# Side-chain edits at the interface of a nanobody and a nucleotidyltransferase

The starting design, a 116-residue nanobody, was modelled against a mostly helical, largely acidic surface of a nucleotidyltransferase from the Patescibacteria group. All structures and binding outcomes here were computed, and none was tested experimentally.

Target sequence: MELREKVEKIRDSLFRAVNRLTDALKQEKSEFIRDSVVQRFEFSFELCWKLMKLVLAYLGSENCNSPRECITVSAGVGLIDNPEKWLDYLELRNLSVHMYSQKMAEDVYELASDFVEDVKKLEKVVEEKLGRVLYNLEYG

Starting nanobody: EVQLVESGGGLVQAGGSLGLSCSASGLKFRSYIFGWYRQAPGKQREFVARISLLGRTSYADTVKGRFTISRDNAKNTVYLQMNSLKPEDTAVYYCSSEYNKEDLYWGQGTLVTVSS

Here is the predicted structure of the unmutated complex.
Amino acid sequence: MELREKVEKIRDSLFRAVNRLTDALKQEKSEFIRDSVVQRFEFSFELCWKLMKLVLAYLGSENCNSPRECITVSAGVGLIDNPEKWLDYLELRNLSVHMYSQKMAEDVYELASDFVEDVKKLEKVVEEKLGRVLYNLEYG
Amino acid sequence: EVQLVESGGGLVQAGGSLGLSCSASGLKFRSYIFGWYRQAPGKQREFVARISLLGRTSYADTVKGRFTISRDNAKNTVYLQMNSLKPEDTAVYYCSSEYNKEDLYWGQGTLVTVSS
Repeated sequence: MELREKVEKIRDSLFRAVNRLTDALKQEKSEFIRDSVVQRFEFSFELCWKLMKLVLAYLGSENCNSPRECITVSAGVGLIDNPEKWLDYLELRNLSVHMYSQKMAEDVYELASDFVEDVKKLEKVVEEKLGRVLYNLEYG
Repeated sequence: EVQLVESGGGLVQAGGSLGLSCSASGLKFRSYIFGWYRQAPGKQREFVARISLLGRTSYADTVKGRFTISRDNAKNTVYLQMNSLKPEDTAVYYCSSEYNKEDLYWGQGTLVTVSS
């Protein structure tokens, strides 16, 4: 699969995942909704750092092989402008994968809307950078 | 309207301690990274300390081991505990809040004077 096709596939998956997370956040809070938010946050975060990895490779930037590394490199090239918040999201994802706790679940729930906003910002920056590559190939 | 109000500044002898507070209003406190910066007369404002959403901290090399930043999400307040103070720490101290690089807010500052 071409690298561009992998990027577009991840973009589609992330868009749908963020919509599902947003839908869960619209529901009245309950233990079940909170746990659904945690699961949808985990899935969406995984797609985010994999998107960063693929986009960085597609644009010819420094490679990255972990969520932390991809966040750092993405900040350096302007894919994100708030790397410390993304590192907090990484910490929450790591906690959610290894053990459940009410504190972790509440932290995810309380920060999930900020995460959705940051993911939408990432989606927009990626779209802009991909558009610039296509423009340069056609008109350059 | 976002407001950051610092308090706790004053005169202290070298070697002493002082605690600063920053009360934040008009923002979703849990969503912001907070920091402390300082500006001595005639100098540029410099970074002192920063605390993330989940409480990860970073410090300027000149204050590591002496200063501690903390946050209380229930009280919408950020703190800076300053120990082993030196005359070089004399400055106006500013609280900052950051949602992202383009949403950065500042307080009015509080003066800390460390005498020899």

Numbering runs sequentially along each chain rather than following an antibody scheme. In CDR1, binder K28 and R30 formed salt bridges with target D114 and D107/E110, respectively. CDR2 gathered around target D88, which hydrogen-bonded to binder S52 and the backbones of L53 and L54. In CDR3, binder Y99 reached target K85, D114 and E117, while K101 rested against target D81.

Every edit was made in the binder, and each variant was compared with the parent sequence, the best design up to that point.

## 1. R30W/I33H/L53Q

The R30W/I33H/L53Q variant was predicted to bind far more loosely than the parent sequence. It had no reliable pose. The edits removed the salt bridges to target D107 and E110 and put polar groups where I33 and L53 had packed against target K85, but their effects could not be separated.

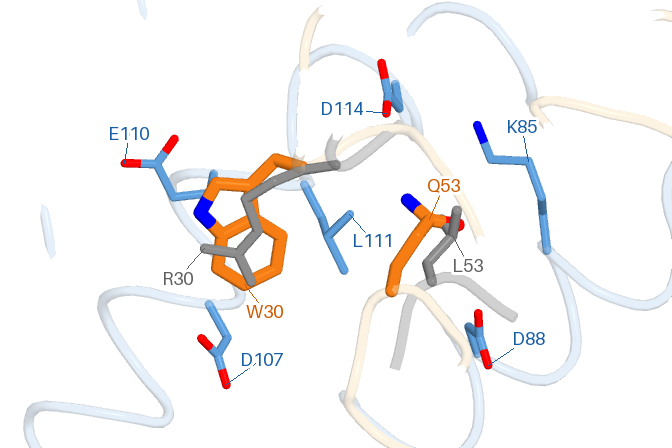
L53Q and R30W near target K85, D88, D107 and E110, with old side chains gray, new ones orange and target residues blue. Dashes in these pictures mark polar contacts in a single prediction; the description keeps to bonds found in a majority of the models.

## 2. E102D

When E102D was modelled, it appeared to leave binding unaffected, and it was not retained. The CDR3 glutamate had made no lasting target contact. The aspartate lay near the similarly charged target D81, evidently at little cost.

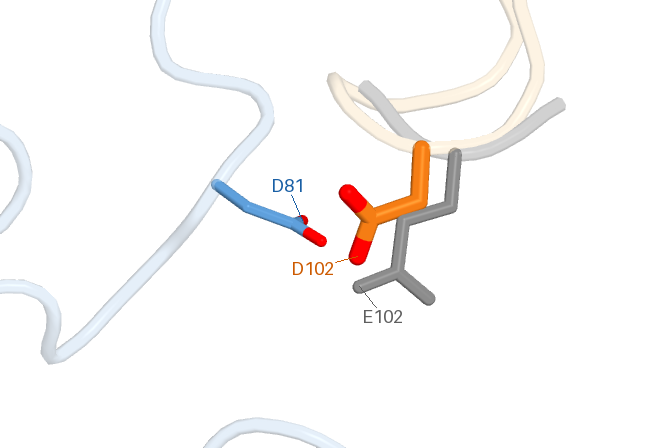
E102D beside target D81.

## 3. Y99W

Y99W moved predicted binding in neither direction and was set aside. The tyrosine's hydrogen bonds to target K85, D114 and E117 gave way to tryptophan packing against D114, while binder S31 gained a backbone hydrogen bond to K85. Aromatic packing and such adjustments may have offset the lost bonds.

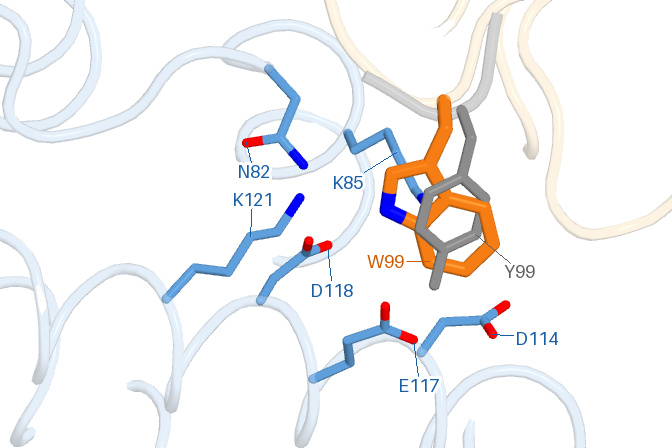
Y99W with target K85, D114 and E117.

## 4. S52D/L53V/R56Q

Together, S52D/L53V/R56Q made the binder hold the target far less tightly in the prediction. No dependable pose emerged. An aspartate replaced the serine bonded to target D88, R56 could no longer form salt bridges with D88 and E91, and position 53 was shortened. Charge repulsion was plausible, although no edit was isolated.

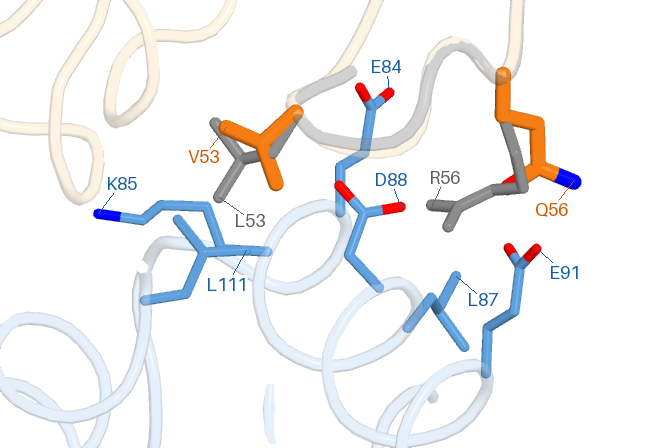
R56Q and L53V, overlaid on the earlier design's pose, with target E84, K85, D88 and E91.

## 5. K28S

K28S gave a variant predicted to be looser than the parent sequence. The lysine had formed a salt bridge with target D114, whereas serine kept no consistent contact. This acidic edge of the site seemed to favor a long, positive side chain, and new CDR2 contacts did not compensate.

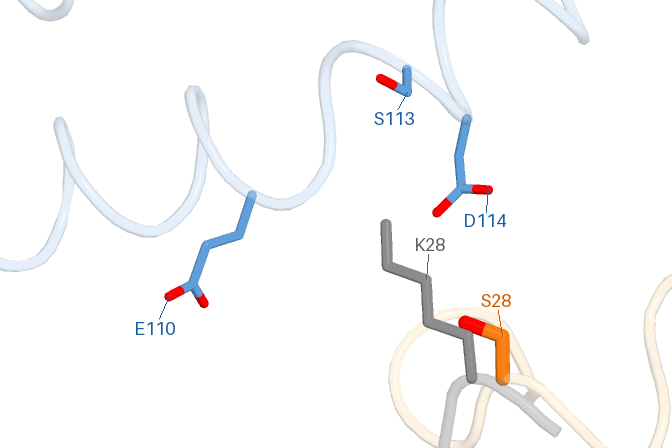
K28S near target E110, S113 and D114.

## 6. Y99D

Once modelled, Y99D appeared to impair binding. Aspartate preserved none of the tyrosine's contacts, and binder K101 also lost its packing against target D81. A short, negative side chain was probably ill suited to a space bordered by target D114 and E117.

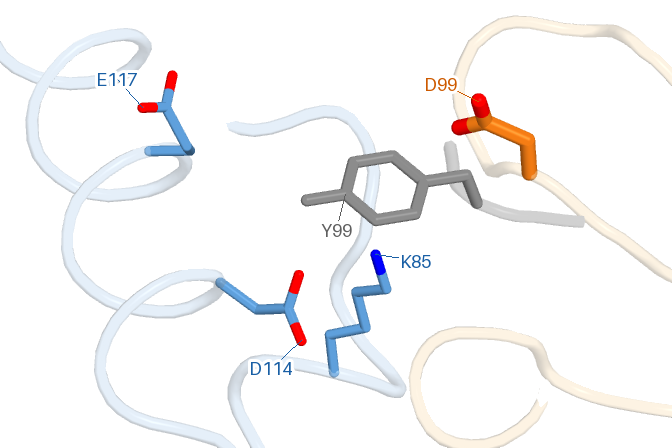
Y99D with target K85, D114 and E117.

## 7. E98Y

E98Y pushed predicted binding upward and entered the parent sequence. Glutamate at this CDR3 position had not engaged the target steadily, but tyrosine hydrogen-bonded to the backbone of target D81 and packed against N82. Binder K101 gained a backbone bond to D81, and Y99 packed against D114. The edit likely helped both by reaching the target loop and by removing a negative charge near an acidic surface.

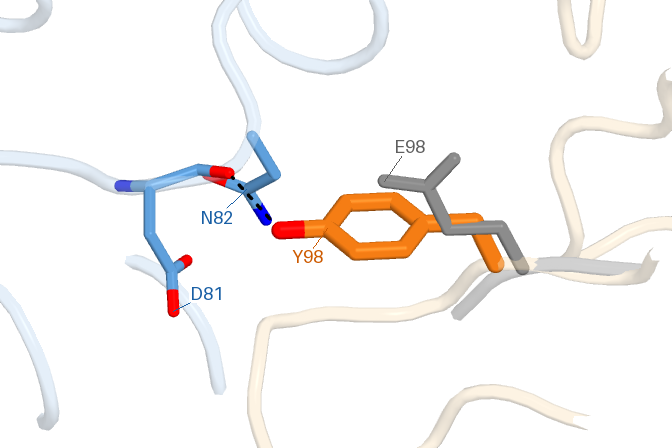
E98Y beside target D81 and N82.

## 8. R30Y

With R30Y, the binder was expected to stick less tightly. The salt bridges to target D107 and E110 were exchanged for a hydrogen bond to D107 and packing against E110 and L111. The rigid ring may have fitted this acidic patch less comfortably than the flexible arginine.

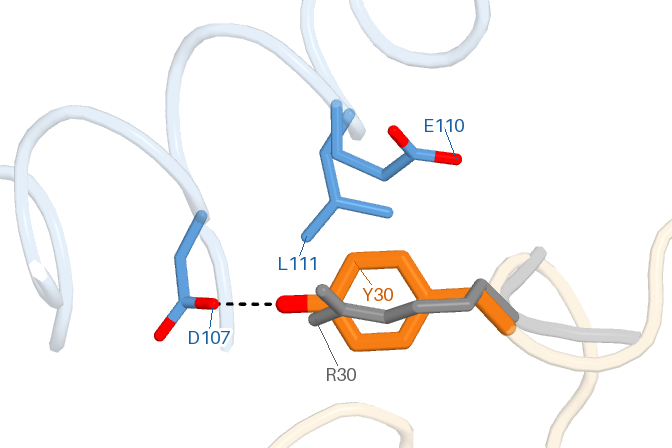
R30Y with target D107, E110 and L111.

## 9. L54M/Y98I/K101A

The L54M/Y98I/K101A variant was predicted to be much looser than the parent sequence. Its pose was too uncertain to yield contacts. L54 had lain against target D88, E91, L92 and D107, while Y98 and K101 had both held D81. Disturbing both regions may have been too much, but no single edit could be blamed.

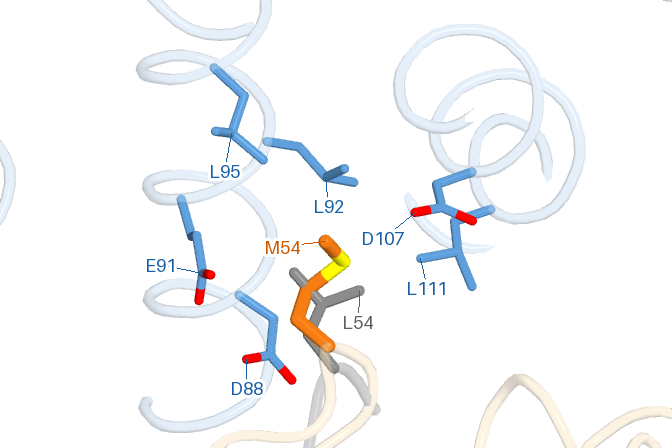
L54M among target D88, E91, L92 and D107.

## 10. S31G

In the model, S31G appeared to enhance binding greatly, and it was carried forward. Serine had hydrogen-bonded to target D114, whereas glycine bonded through its backbone to target K85. Binder K28, R30 and L53 gained packing against target D114, L111 and D88, respectively, although Y99 lost its bond to E117. Removing the side chain probably let CDR1 settle closer to the helices.

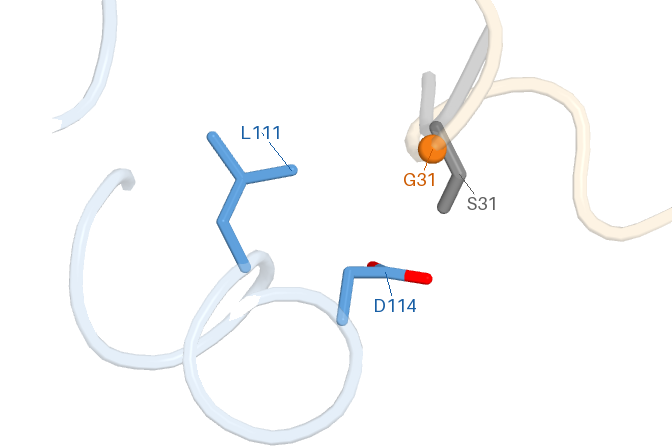
S31G near target L111 and D114.

## 11. R30S

R30S left predicted binding about where it was, so the parent sequence stood. Serine gave up the salt bridges to target D107 and E110 and the packing against L111, but hydrogen-bonded to E110 and packed against it. With G31 present, positive charge here seemed dispensable, suggesting that the tyrosine's earlier penalty owed something to its shape.

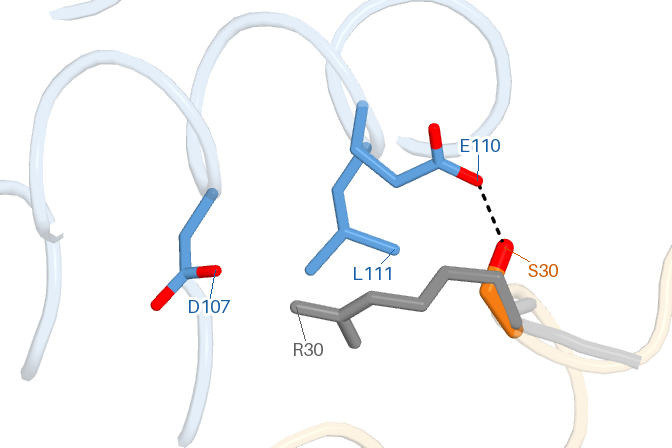
R30S with target D107, E110 and L111.

## 12. R30S/K101S/L104H

R30S/K101S/L104H made the binder stick more tightly in the prediction, and all three edits were kept. S30 again engaged target E110. S101 preserved the lysine's backbone bond and packing with target D81 and added another hydrogen bond to it. Position 104 had no stable contact before or after. Since R30S alone had been neutral, the new bond was an appealing explanation, but a role for H104 or the combination remained possible.

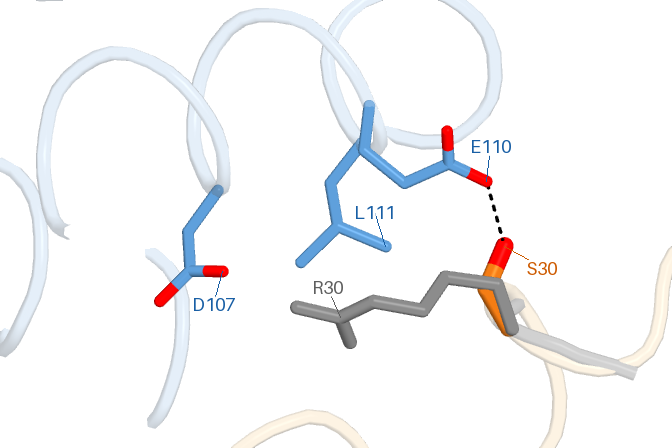
R30S, one of the three edits, with target D107, E110 and L111.

## 13. Y99I

Y99I was predicted to bind far more weakly than the parent sequence. By this stage, the tyrosine bonded through its backbone to target N82 and both hydrogen-bonded to and packed against D114. With isoleucine, no credible pose was found. Given that tryptophan had been tolerated and aspartate had not, the position appeared to need a large aromatic ring, beyond mere hydrophobicity.

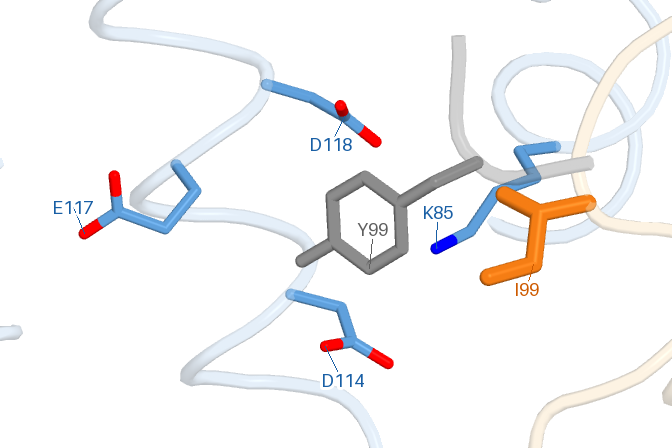
Y99I near target K85, D114, E117 and D118.

## 14. L53A

When modelled, L53A appeared to weaken binding. Alanine retained the backbone bond to target D88 and contact with L111, but lost the packing against K85 and D88. Leucine had probably filled the space between these residues, and extra packing by binder L54, R56 and Y99 did not make up the loss.

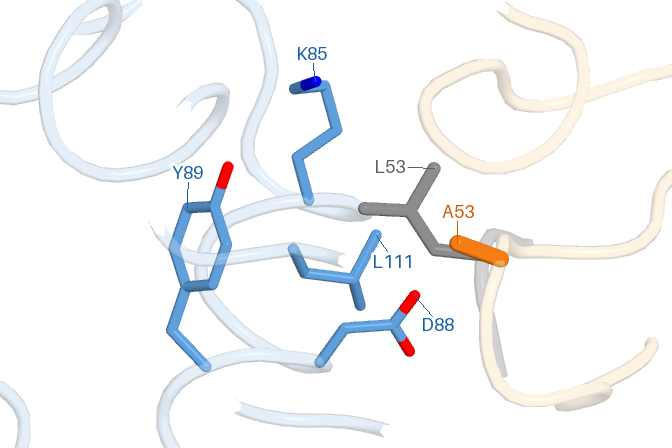
L53A among target K85, D88, Y89 and L111.

## 15. R50N

R50N shifted computed binding neither up nor down and was not adopted. This CDR2 arginine had formed a salt bridge with target E84 at the start, but no longer made a persistent contact. Asparagine hydrogen-bonded to E84 without evident benefit, perhaps because water competed for the bond.

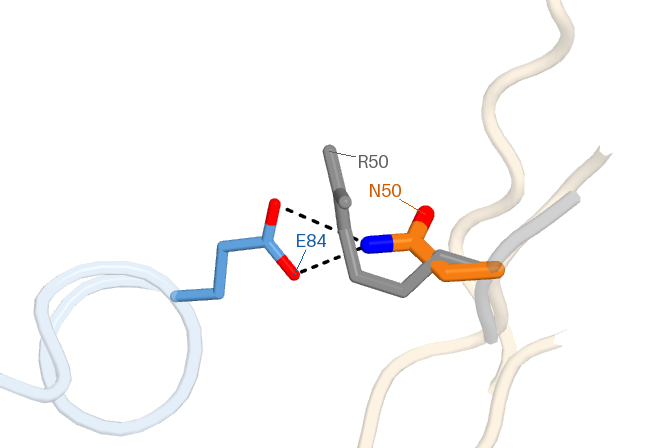
R50N beside target E84.

## 16. N100W

With N100W, the binder was expected to hold far less tightly. Asparagine had only grazed target D81, N82 and K121, while tryptophan hydrogen-bonded to D118 and packed against K121. However, binder Y99 lost its backbone bond to N82, though it gained packing against E117, and L53 lost its packing against D88. The bulky ring may have made its own contacts by displacing more valuable ones.

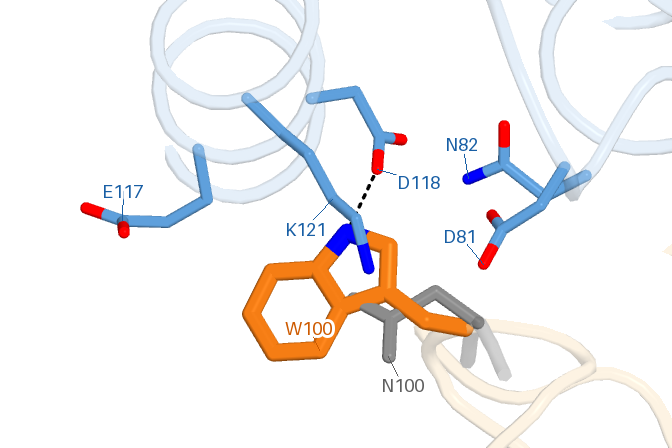
N100W with target D81, N82, D118 and K121.

## What the predictions favored

The best design was variant 12, carrying R30S/S31G/E98Y/K101S/L104H. It had a confidently modelled interface and was predicted to bind far better than the starting design.

Final nanobody: EVQLVESGGGLVQAGGSLGLSCSASGLKFSGYIFGWYRQAPGKQREFVARISLLGRTSYADTVKGRFTISRDNAKNTVYLQMNSLKPEDTAVYYCSSYYNSEDHYWGQGTLVTVSS

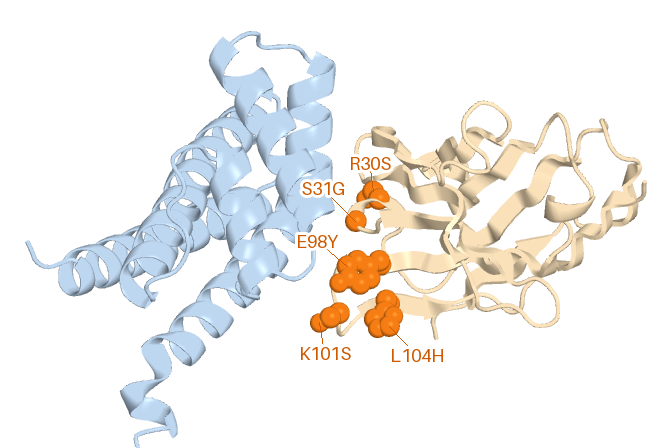
The whole final complex, with the target pale blue, the binder pale orange and side chains differing from the start as orange spheres.

In CDR1, the predictions favored a long, positive side chain at binder position 28, facing target D114, and glycine at 31, bonding to K85. Position 30 accepted arginine or serine beside target E110. In CDR2, binder S52 and the backbones of 53 and 54 held target D88, with leucine preferred over alanine at 53 for packing against K85, D88 and L111. In CDR3, the favored residues were tyrosine at 98 against target D81 and N82 and an aromatic at 99 against D114. Serine at 101 also bonded to D81, although its benefit was never isolated.

The predictions disfavored serine at binder position 28, tyrosine at 30, aspartate or isoleucine at 99, and tryptophan at 100. Every combination that altered L53 or L54 also fared poorly. Overall, they favored a close fit that preserved the backbone hydrogen bonds, and a new contact was no gain when established ones were lost with it.